The target was a conserved domain protein from Desulfovibrionaceae: MLNRASLEGDVEARLRRLPIGHCLDLRTFKRNRSVCFHRTGADAYGVVEKGFHEESWEGLSLDEALRLLRTLLRREFPRSTKVRCYTLSSPDAADVNRMGHGAGRFGIAR

The starting binder was an antibody Fv: VH: EVQLQQSGAELVRPGSSVKISCKGSGYTFTSYAMNWVKQRPGQGLEWIGQIIPSFGSANYNGKFKGKATLTADKSSSTAYMQLSSLTSEDSAVYFCASLTLNIVVYKEFWGQGTSVTVSS VL: DIVLTQSPASLTVSLGQRATISCRASESVLGTSYSALHWYQQKPGQPPKLLIYRGSNLDSGIPARFSGSGSRTDFTLTINPVEADDVATYYCQQLYSRPYTFGGGTKLEIK

A model of the two together, with the target as the first chain:
Amino acid sequence: MLNRASLEGDVEARLRRLPIGHCLDLRTFKRNRSVCFHRTGADAYGVVEKGFHEESWEGLSLDEALRLLRTLLRREFPRSTKVRCYTLSSPDAADVNRMGHGAGRFGIAR
Amino acid sequence: EVQLQQSGAELVRPGSSVKISCKGSGYTFTSYAMNWVKQRPGQGLEWIGQIIPSFGSANYNGKFKGKATLTADKSSSTAYMQLSSLTSEDSAVYFCASLTLNIVVYKEFWGQGTSVTVSS
Amino acid sequence: DIVLTQSPASLTVSLGQRATISCRASESVLGTSYSALHWYQQKPGQPPKLLIYRGSNLDSGIPARFSGSGSRTDFTLTINPVEADDVATYYCQQLYSRPYTFGGGTKLEIK
């Protein structure tokens, strides 16, 4: 669980350290809405929004992903004081689509 | 079906500018980076830069900063590349390419190419 | 910038033989889960066509006689057996770090 007050800085630090191929999945406390980041290169990220809106973005730099994060937090997490944060393995790439169907979170692989 | 349709061949004079277009269809144009690639006759491929249409932000290969300007019109699903201060070195075929990123499956789609000839 | 060095610059093989094309990166392009290195085929007058993505994954619709191997800095595209339709120029590209550079290309010809 991450505190909403410092969330943007916490997410930035985690995205900079996120192994390439892995995902950082942000969820509401009820886990009914999510914003998931996939690091695809040194400064390349995909983003999947699942909640009040369902959209995806590809090929974003870190700076672009962080600008998008601000928008998506307001849109999907308007009243959240704490946010769930998971680091997920890339072998479960189909889980990004399953998360869009409410199937739960990615399995974490070593 | 994803399609990237580029504008037609250009014959232009040195020192002028040219603007070529790439219209995307069959996917969510605004969410995916549009890349531009240069290929001189009989030569290899060079990445020019990319733009994310929803943000209008572009990233450039430093070699092409000041030469290329990338823009996008979300309402027409069209990306543009303007080349300025043209010289014979700018004579090439220019491709647009979009990628659809998925953790499991990576896909790319390419435009047909636009020939630019700079001649005195 | 990551420099990709392809070898050989041109390659002539007989039909039915194996062709091997090398791409060496000046720095590692390996992420934790995959290498951000891709292989393309290009025929005259056409855009590049994706063959192999992320080091070793065969793109949809590409014949199994194409394969990719390697990691970090040293990558290989293998065509086995070579067929007449394979006459083309082959490029590697890295999408690890901007600018997304290409190798210099390898022209494949048949005896």

Binder residues carry H: or L: for the heavy or light chain, numbered sequentially along each; unprefixed residues belong to the target. All structures here were modelled, so every effect on binding should be read as a prediction, not a measurement.

The site spanned strands, loops and a helix. CDR-H1 lay along the strand from Ser56 to Glu58, CDR-H2 met Leu60 and the helical Glu64, and CDR-H3 reached His38 and Thr40. CDR-L1 covered Pro19 to His22, while CDR-L3 engaged the loop holding Ala42 and Asp43.

## Variant 1: H:Ser31 to Tyr

In CDR-H1, H:Ser31 hydrogen-bonded to the backbone of Ser56, rested against Trp57 and paired backbone to backbone with Glu58. With tyrosine there, predicted binding was much weaker. No reliable pose emerged. A large ring probably could not reproduce serine's short hydrogen bond so close to the strand.

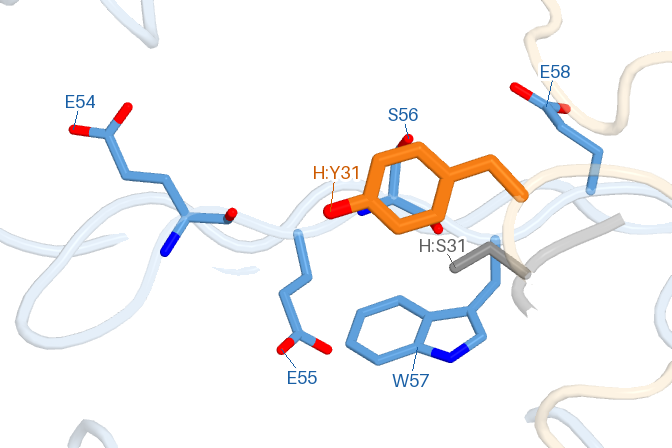
H:Ser31 to Tyr overlaid on the parent pose near Ser56, Trp57 and Glu58, with the old side chain gray, the new one orange and target residues blue. Only one of the repeated predictions is pictured each time, with dashes for its possible hydrogen bonds; some don't hold up in repeat predictions, and the text doesn't count them.

## Variant 2: H:Tyr32 to Phe and L:Tyr100 to Ile

H:Tyr32 lay against Glu58, while L:Tyr100 in CDR-L3 only grazed Ala44. The pair came out behind in the prediction, and the pose was uncertain. Both mutations removed a hydroxyl and one also removed a ring, but their effects could not be separated.

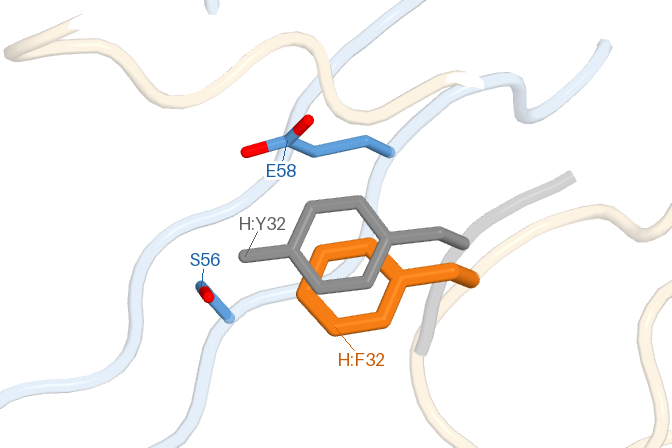
H:Tyr32 to Phe beside Ser56 and Glu58.

## Variant 3: H:Ser57 to His

H:Ser57 in CDR-H2 formed a hydrogen bond with Glu64. Histidine was predicted to be damaging, and the complex could not be placed with confidence. Although histidine can donate a hydrogen bond, its bulkier ring may not have fitted where the small hydroxyl met the carboxylate.

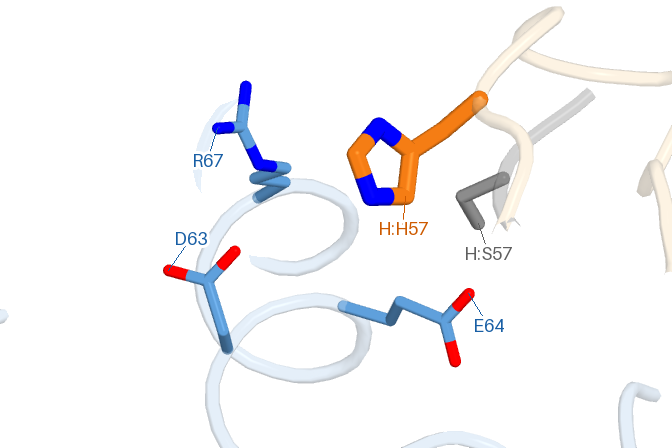
H:Ser57 to His near Asp63, Glu64 and Arg67.

## Variant 4: L:Ser97 to Asn and L:Arg98 to Gly

In CDR-L3, L:Ser97 brushed Ala42, whereas L:Arg98 made a salt bridge with Asp43 and hydrogen bonds to the backbones of Asp43 and Gly59. The modelled interface deteriorated sharply, leaving no dependable pose. Losing the arginine's charge and hydrogen bonds was the likelier cause, though the asparagine may have contributed.

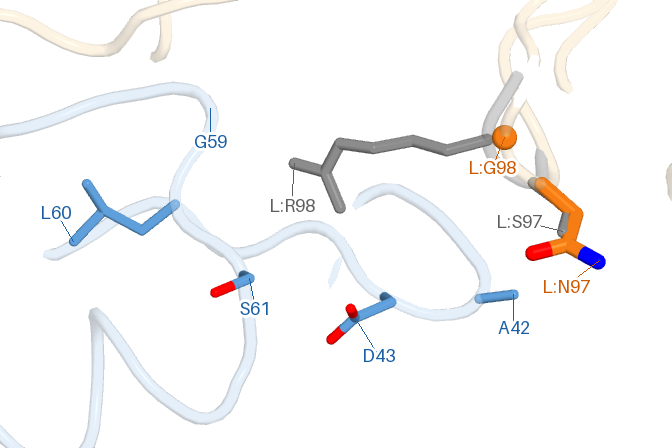
L:Ser97 to Asn and L:Arg98 to Gly overlaid on the parent pose near Ala42, Asp43 and Gly59.

## Variant 5: H:Asn59 to Tyr

H:Asn59 in CDR-H2 had no persistent contact with the target. Predicted affinity was far lower with tyrosine, and the binding mode was unresolved. No lost contact explained this; the ring may have crowded the nearby target surface or its own loop.

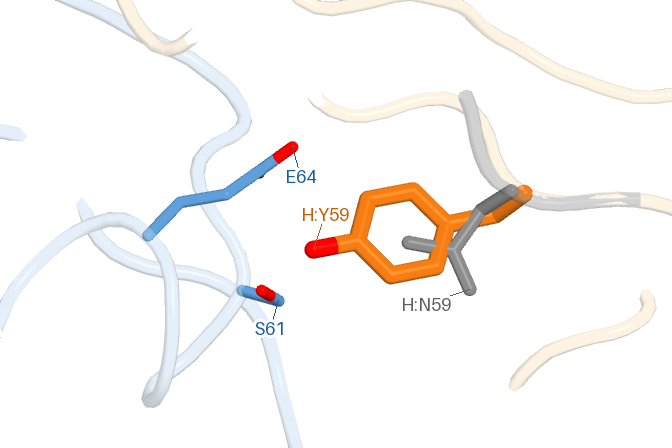
H:Asn59 to Tyr overlaid on the parent pose near Ser61 and Glu64.

## Variant 6: L:Leu95 to Phe

L:Leu95 in CDR-L3 made only glancing contact with Thr40 and Gly41. Phenylalanine gave weaker predicted binding and no trustworthy pose. Such faint contacts said little about why, although a rigid ring might have disturbed the packing of the binder's loops.

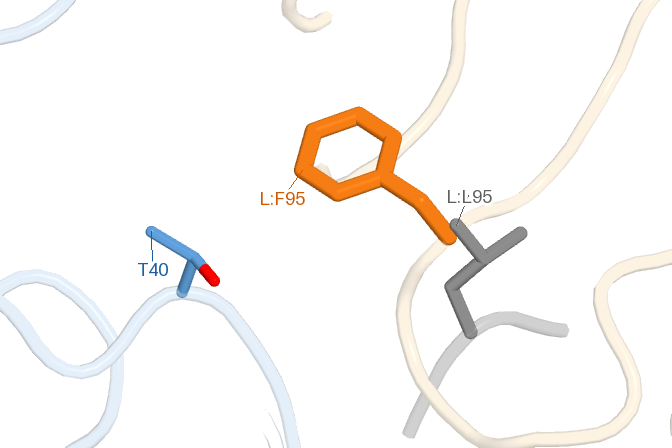
L:Leu95 to Phe beside Thr40.

## Variant 7: L:Ala36 to Leu

L:Ala36 in CDR-L1 scarcely reached Thr40. With leucine, the modelled interface improved greatly. The pose shifted, and the longer side chain settled against Ile20. Hydrophobic contact with that isoleucine plausibly helped, as might the repositioning of the binder as a whole. This variant became the parent sequence.

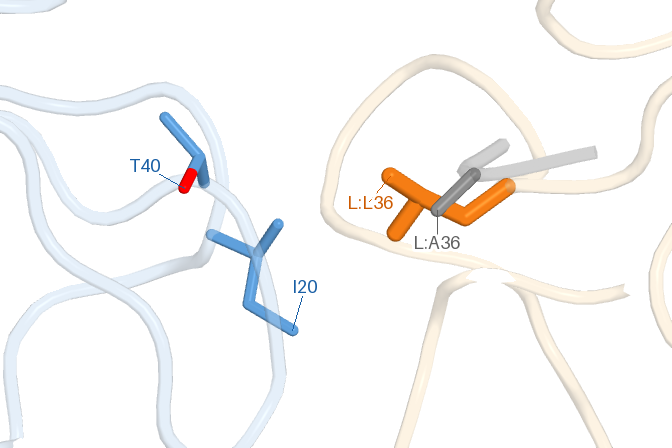
L:Ala36 to Leu near Ile20 and Thr40.

## Variant 8: L:Gly31 to Arg

L:Gly31 in CDR-L1 just skimmed Ile20. The arginine variant came out behind the new parent sequence in the prediction.

The arginine lay against Thr40, hydrogen-bonded to it and formed a salt bridge with Glu58. The pose moved, and CDR-H2 gained contacts with Glu64 and Arg67. However, H:Ser31 lost its hydrogen bonds to Ser56 and Glu58, and H:Tyr32 left Glu58. Accommodating the long side chain apparently cost more along this strand than the new contacts returned.

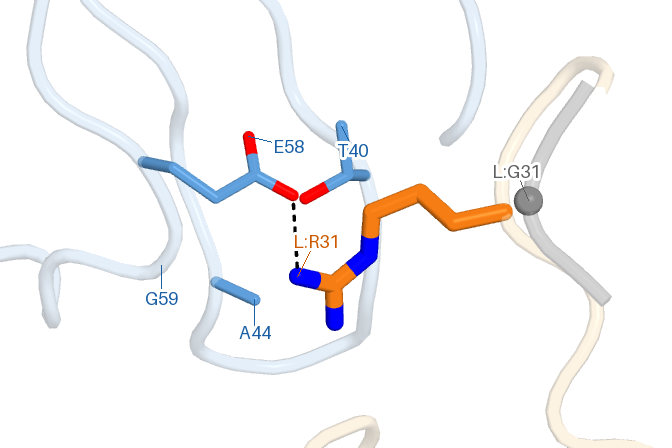
L:Gly31 to Arg near Thr40 and Glu58, with the parent binder overlaid on the new pose.

## Variant 9: H:Ser31 to Lys and H:Phe55 to Ala

H:Ser31 still hydrogen-bonded to the backbones of Ser56 and Glu58, and H:Phe55 in CDR-H2 now covered Leu60 and Leu68. Together the mutations were predicted to be severely damaging. In a shifted pose, lysine kept the backbone pairing with Glu58 but lost the bond to Ser56, and alanine made no lasting contact. Either the missing hydroxyl or the uncovered leucines could have been responsible.

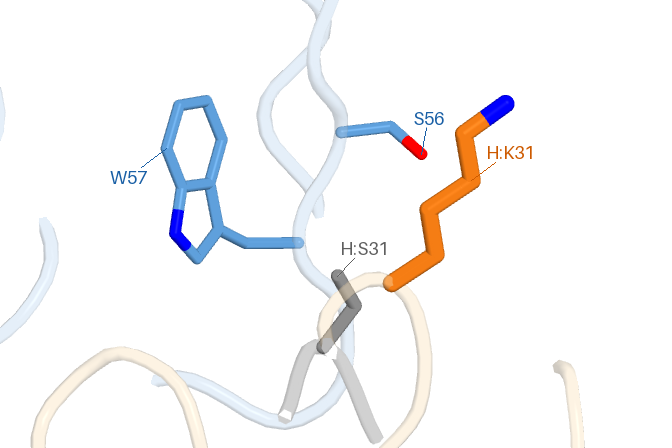
H:Ser31 to Lys beside Ser56 and Trp57.

## Variant 10: H:Phe55 to Tyr

This mutation added a hydroxyl to the ring that sat on Leu60 and Leu68. Predicted affinity was much lower, with no well-defined pose. The patch may have offered the hydroxyl neither room nor a polar partner. Taken with variant 9, this suggested a need for a large, wholly nonpolar side chain.

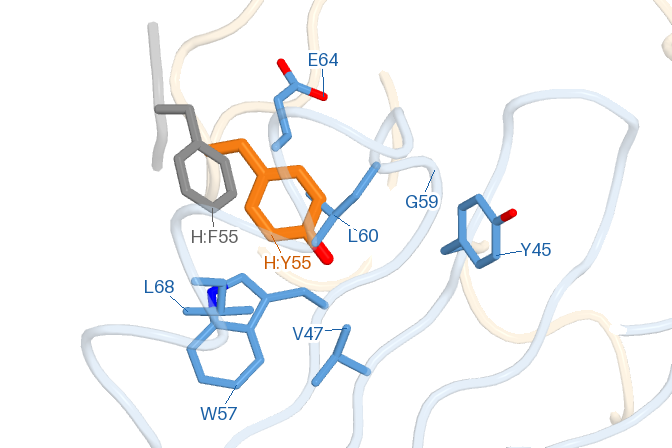
H:Phe55 to Tyr overlaid on the parent pose near Trp57, Leu60, Glu64 and Leu68.

## Variant 11: L:Arg98 to Phe

L:Arg98 had kept its salt bridge with Asp43 and its hydrogen bonds to the Asp43 and Gly59 backbones. Phenylalanine came out far behind in the prediction, and its pose remained in doubt. Like the glycine in variant 4, it offered no charge or side-chain donor. Bulk alone, it seemed, could not replace arginine's polar interactions.

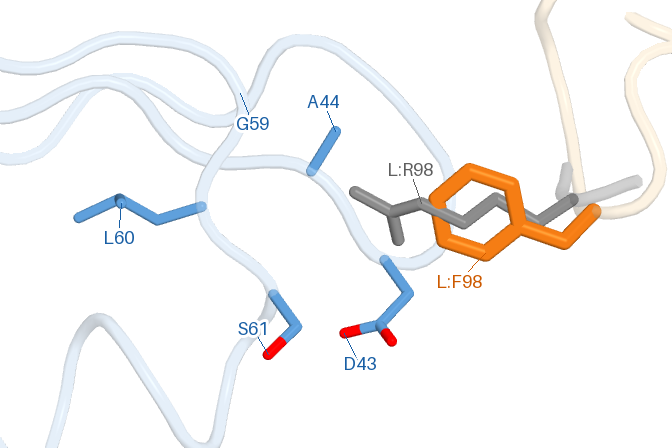
L:Arg98 to Phe overlaid on the parent pose near Asp43, Gly59 and Ser61.

## Variant 12: H:Val104 to Asn

H:Val104 in CDR-H3 had a marginal contact with Asp92. The modelled interface deteriorated markedly with asparagine. The binder adopted a different pose, in which the new residue only brushed Gly107. These slight contacts did not account for the loss; the branched, nonpolar valine may have helped to shape the loop.

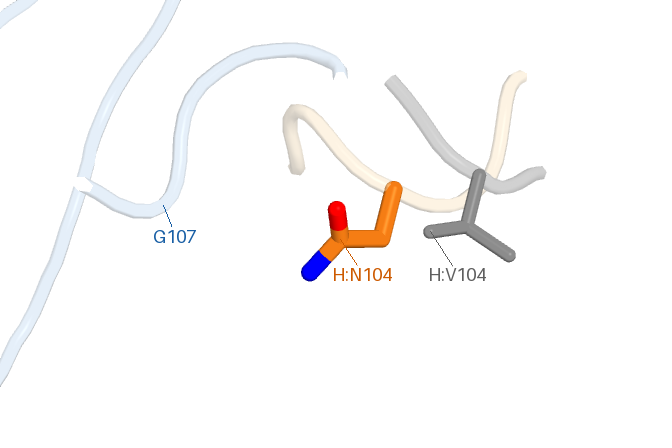
H:Val104 to Asn near Gly107, with the parent binder overlaid on the new pose.

## Variant 13: L:Gly31 to Lys

The glycine that skimmed Ile20 was replaced again, this time by lysine. Predicted binding was far weaker, and no convincing pose was found. Both long, positive side chains had now fared worse than glycine, perhaps because this position lacked space or relied on glycine's backbone flexibility.

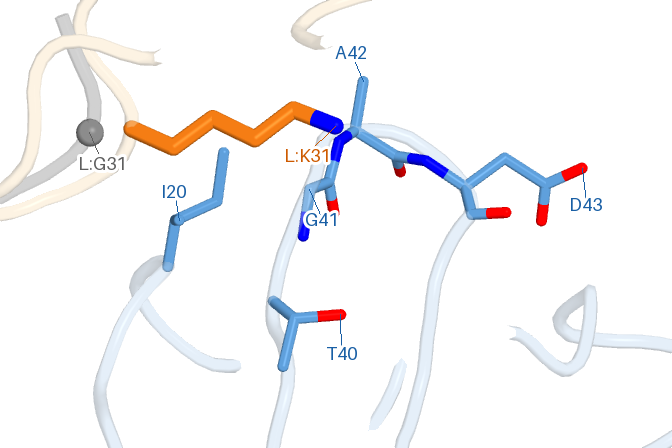
L:Gly31 to Lys overlaid on the parent pose near Ile20, Thr40 and Asp43.

## Variant 14: H:Ser57 to Tyr

H:Ser57 remained hydrogen-bonded to Glu64 in the parent sequence. Tyrosine was predicted to be highly damaging and left the pose unsettled. It retained a hydroxyl, but much farther from the backbone. As with histidine, a ring was probably too large to preserve the close approach to Glu64.

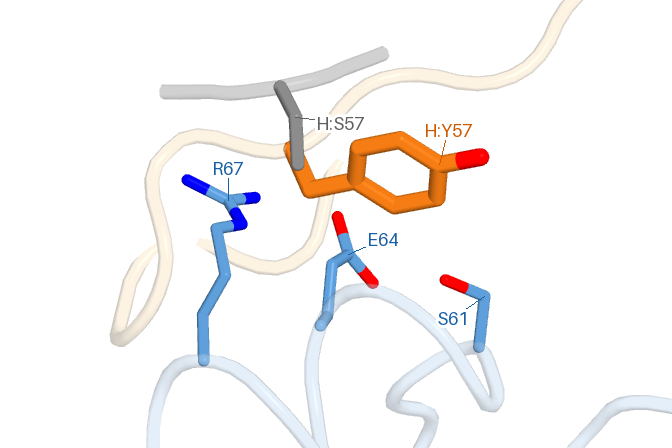
H:Ser57 to Tyr overlaid on the parent pose near Ser61, Glu64 and Arg67.

## Variant 15: H:Ile52 to Gln and L:Leu30 to Asp

H:Ile52 in CDR-H2 leaned on Leu60, while L:Leu30 in CDR-L1 had no consistent target contact. Predicted affinity was higher for the pair.

Glutamine kept the contact with Leu60, reached Glu64 and hydrogen-bonded to the backbone of Glu58. The aspartate stayed off the target, but nearby L:Tyr34 gained contact with Gly21. Glutamine's methylenes and amide seemed suited to a spot where a leucine bordered exposed backbone, though neither mutation was tested alone. Both joined L:Leu36 in the parent sequence.

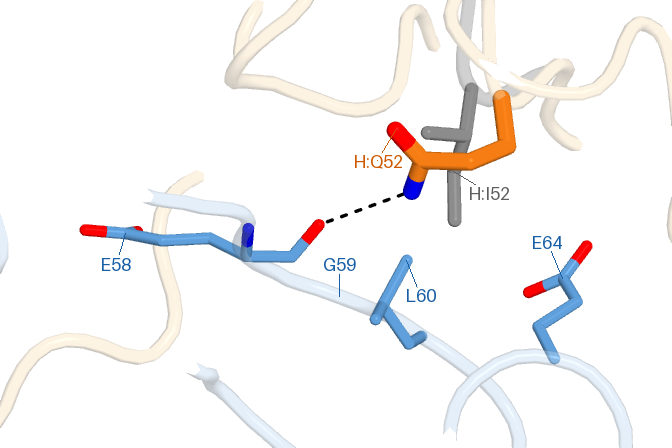
H:Ile52 to Gln near Glu58, Leu60 and Glu64.

## Variant 16: H:Val105 to Tyr

H:Val105 in CDR-H3 did not steadily engage the target. Tyrosine was predicted to be tolerated, with no clear gain or loss. It found no stable contact either, and H:Ile103 lost its contact with His38. There was presumably room for the ring but little for it to bind, and the parent sequence was kept.

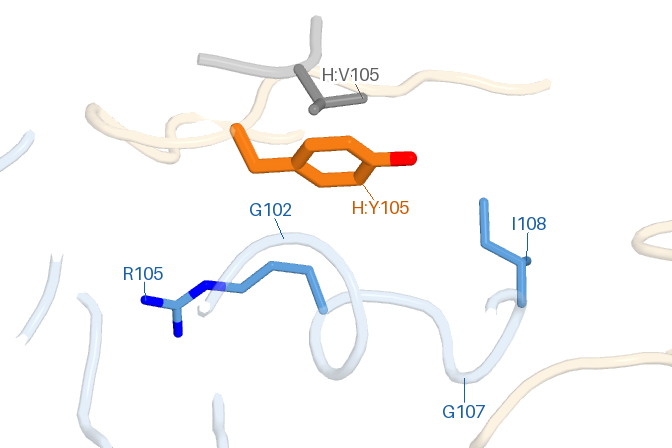
H:Val105 to Tyr near Arg105, Gly107 and Ile108.

## Variant 17: H:Leu101 to Tyr and L:Val29 to Leu

H:Leu101 in CDR-H3 rested on Thr40, and L:Val29 in CDR-L1 had no regular target contact. Predicted binding was essentially unchanged. The tyrosine gave up Thr40 and only grazed Glu58, while the new leucine remained away from the target. The Thr40 contact therefore appeared dispensable, unless the second mutation compensated. Neither was carried forward.

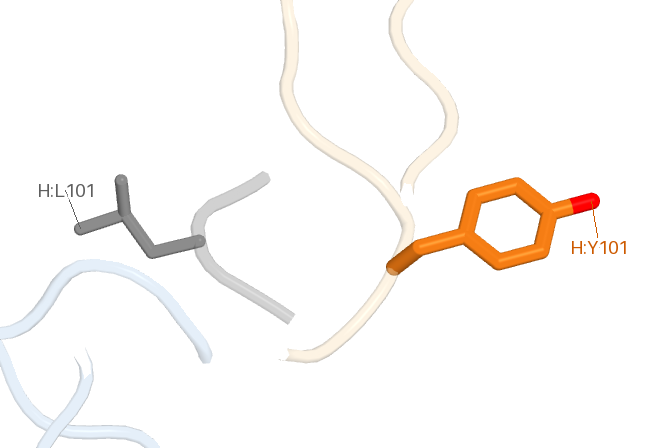
H:Leu101 to Tyr, with the parent binder overlaid on the new pose and no target residue close enough to be drawn.

## The final design

Variant 15 was the best overall, carrying L:Ala36 to Leu, H:Ile52 to Gln and L:Leu30 to Asp: VH: EVQLQQSGAELVRPGSSVKISCKGSGYTFTSYAMNWVKQRPGQGLEWIGQIQPSFGSANYNGKFKGKATLTADKSSSTAYMQLSSLTSEDSAVYFCASLTLNIVVYKEFWGQGTSVTVSS VL: DIVLTQSPASLTVSLGQRATISCRASESVDGTSYSLLHWYQQKPGQPPKLLIYRGSNLDSGIPARFSGSGSRTDFTLTINPVEADDVATYYCQQLYSRPYTFGGGTKLEIK

Its predicted binding was much stronger than that of the starting Fv, and its interface was modelled with confidence. Contacts absent at the start included hydrogen bonds from H:Ser54 to Trp57 and from H:Asn102 to Glu58, and nonpolar contacts of H:Ile103 with Pro91 and H:Val104 with Ile108. L:Leu36 was no longer among the main contacts, so its benefit may have been partly indirect.

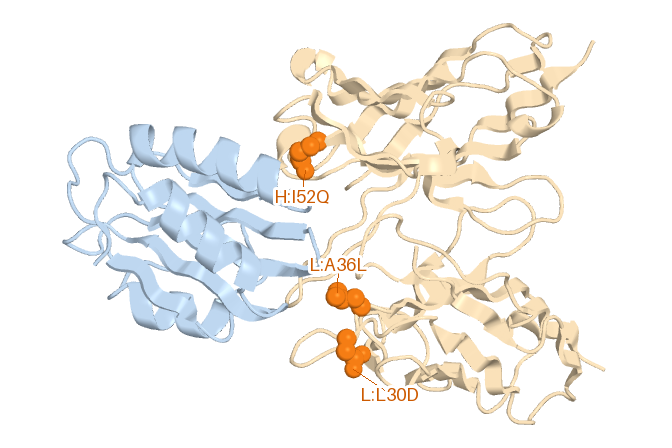
The final complex, with the target pale blue, the binder pale orange and side chains that differ from the start as orange spheres.

## What this target wants from a binder

The predictions favored small hydroxyl side chains at H:31, against the Ser56 to Glu58 strand, and at H:57, facing Glu64. They favored phenylalanine at H:55 over Leu60 and Leu68, and arginine at L:98 to pair with Asp43 and reach the Gly59 backbone. Leucine was preferred to alanine at L:36, and valine to asparagine at H:104. Glutamine at H:52, accompanied by aspartate at L:30, offered both nonpolar contact and a backbone hydrogen bond. L:Thr32 and L:Tyr96 paired with the backbones of Ile20 and Ala42, though neither was varied.

The predictions disfavored rings at H:31, H:57, H:59 and L:95, an added hydroxyl at H:55, removal of the arginine at L:98, and long positive side chains in place of L:Gly31. Tyrosine at H:105, or at H:101 alongside L:Leu29, made little difference. Overall, the modelled interface favored additions that left CDR-H1's hydrogen bonds to the target strand intact.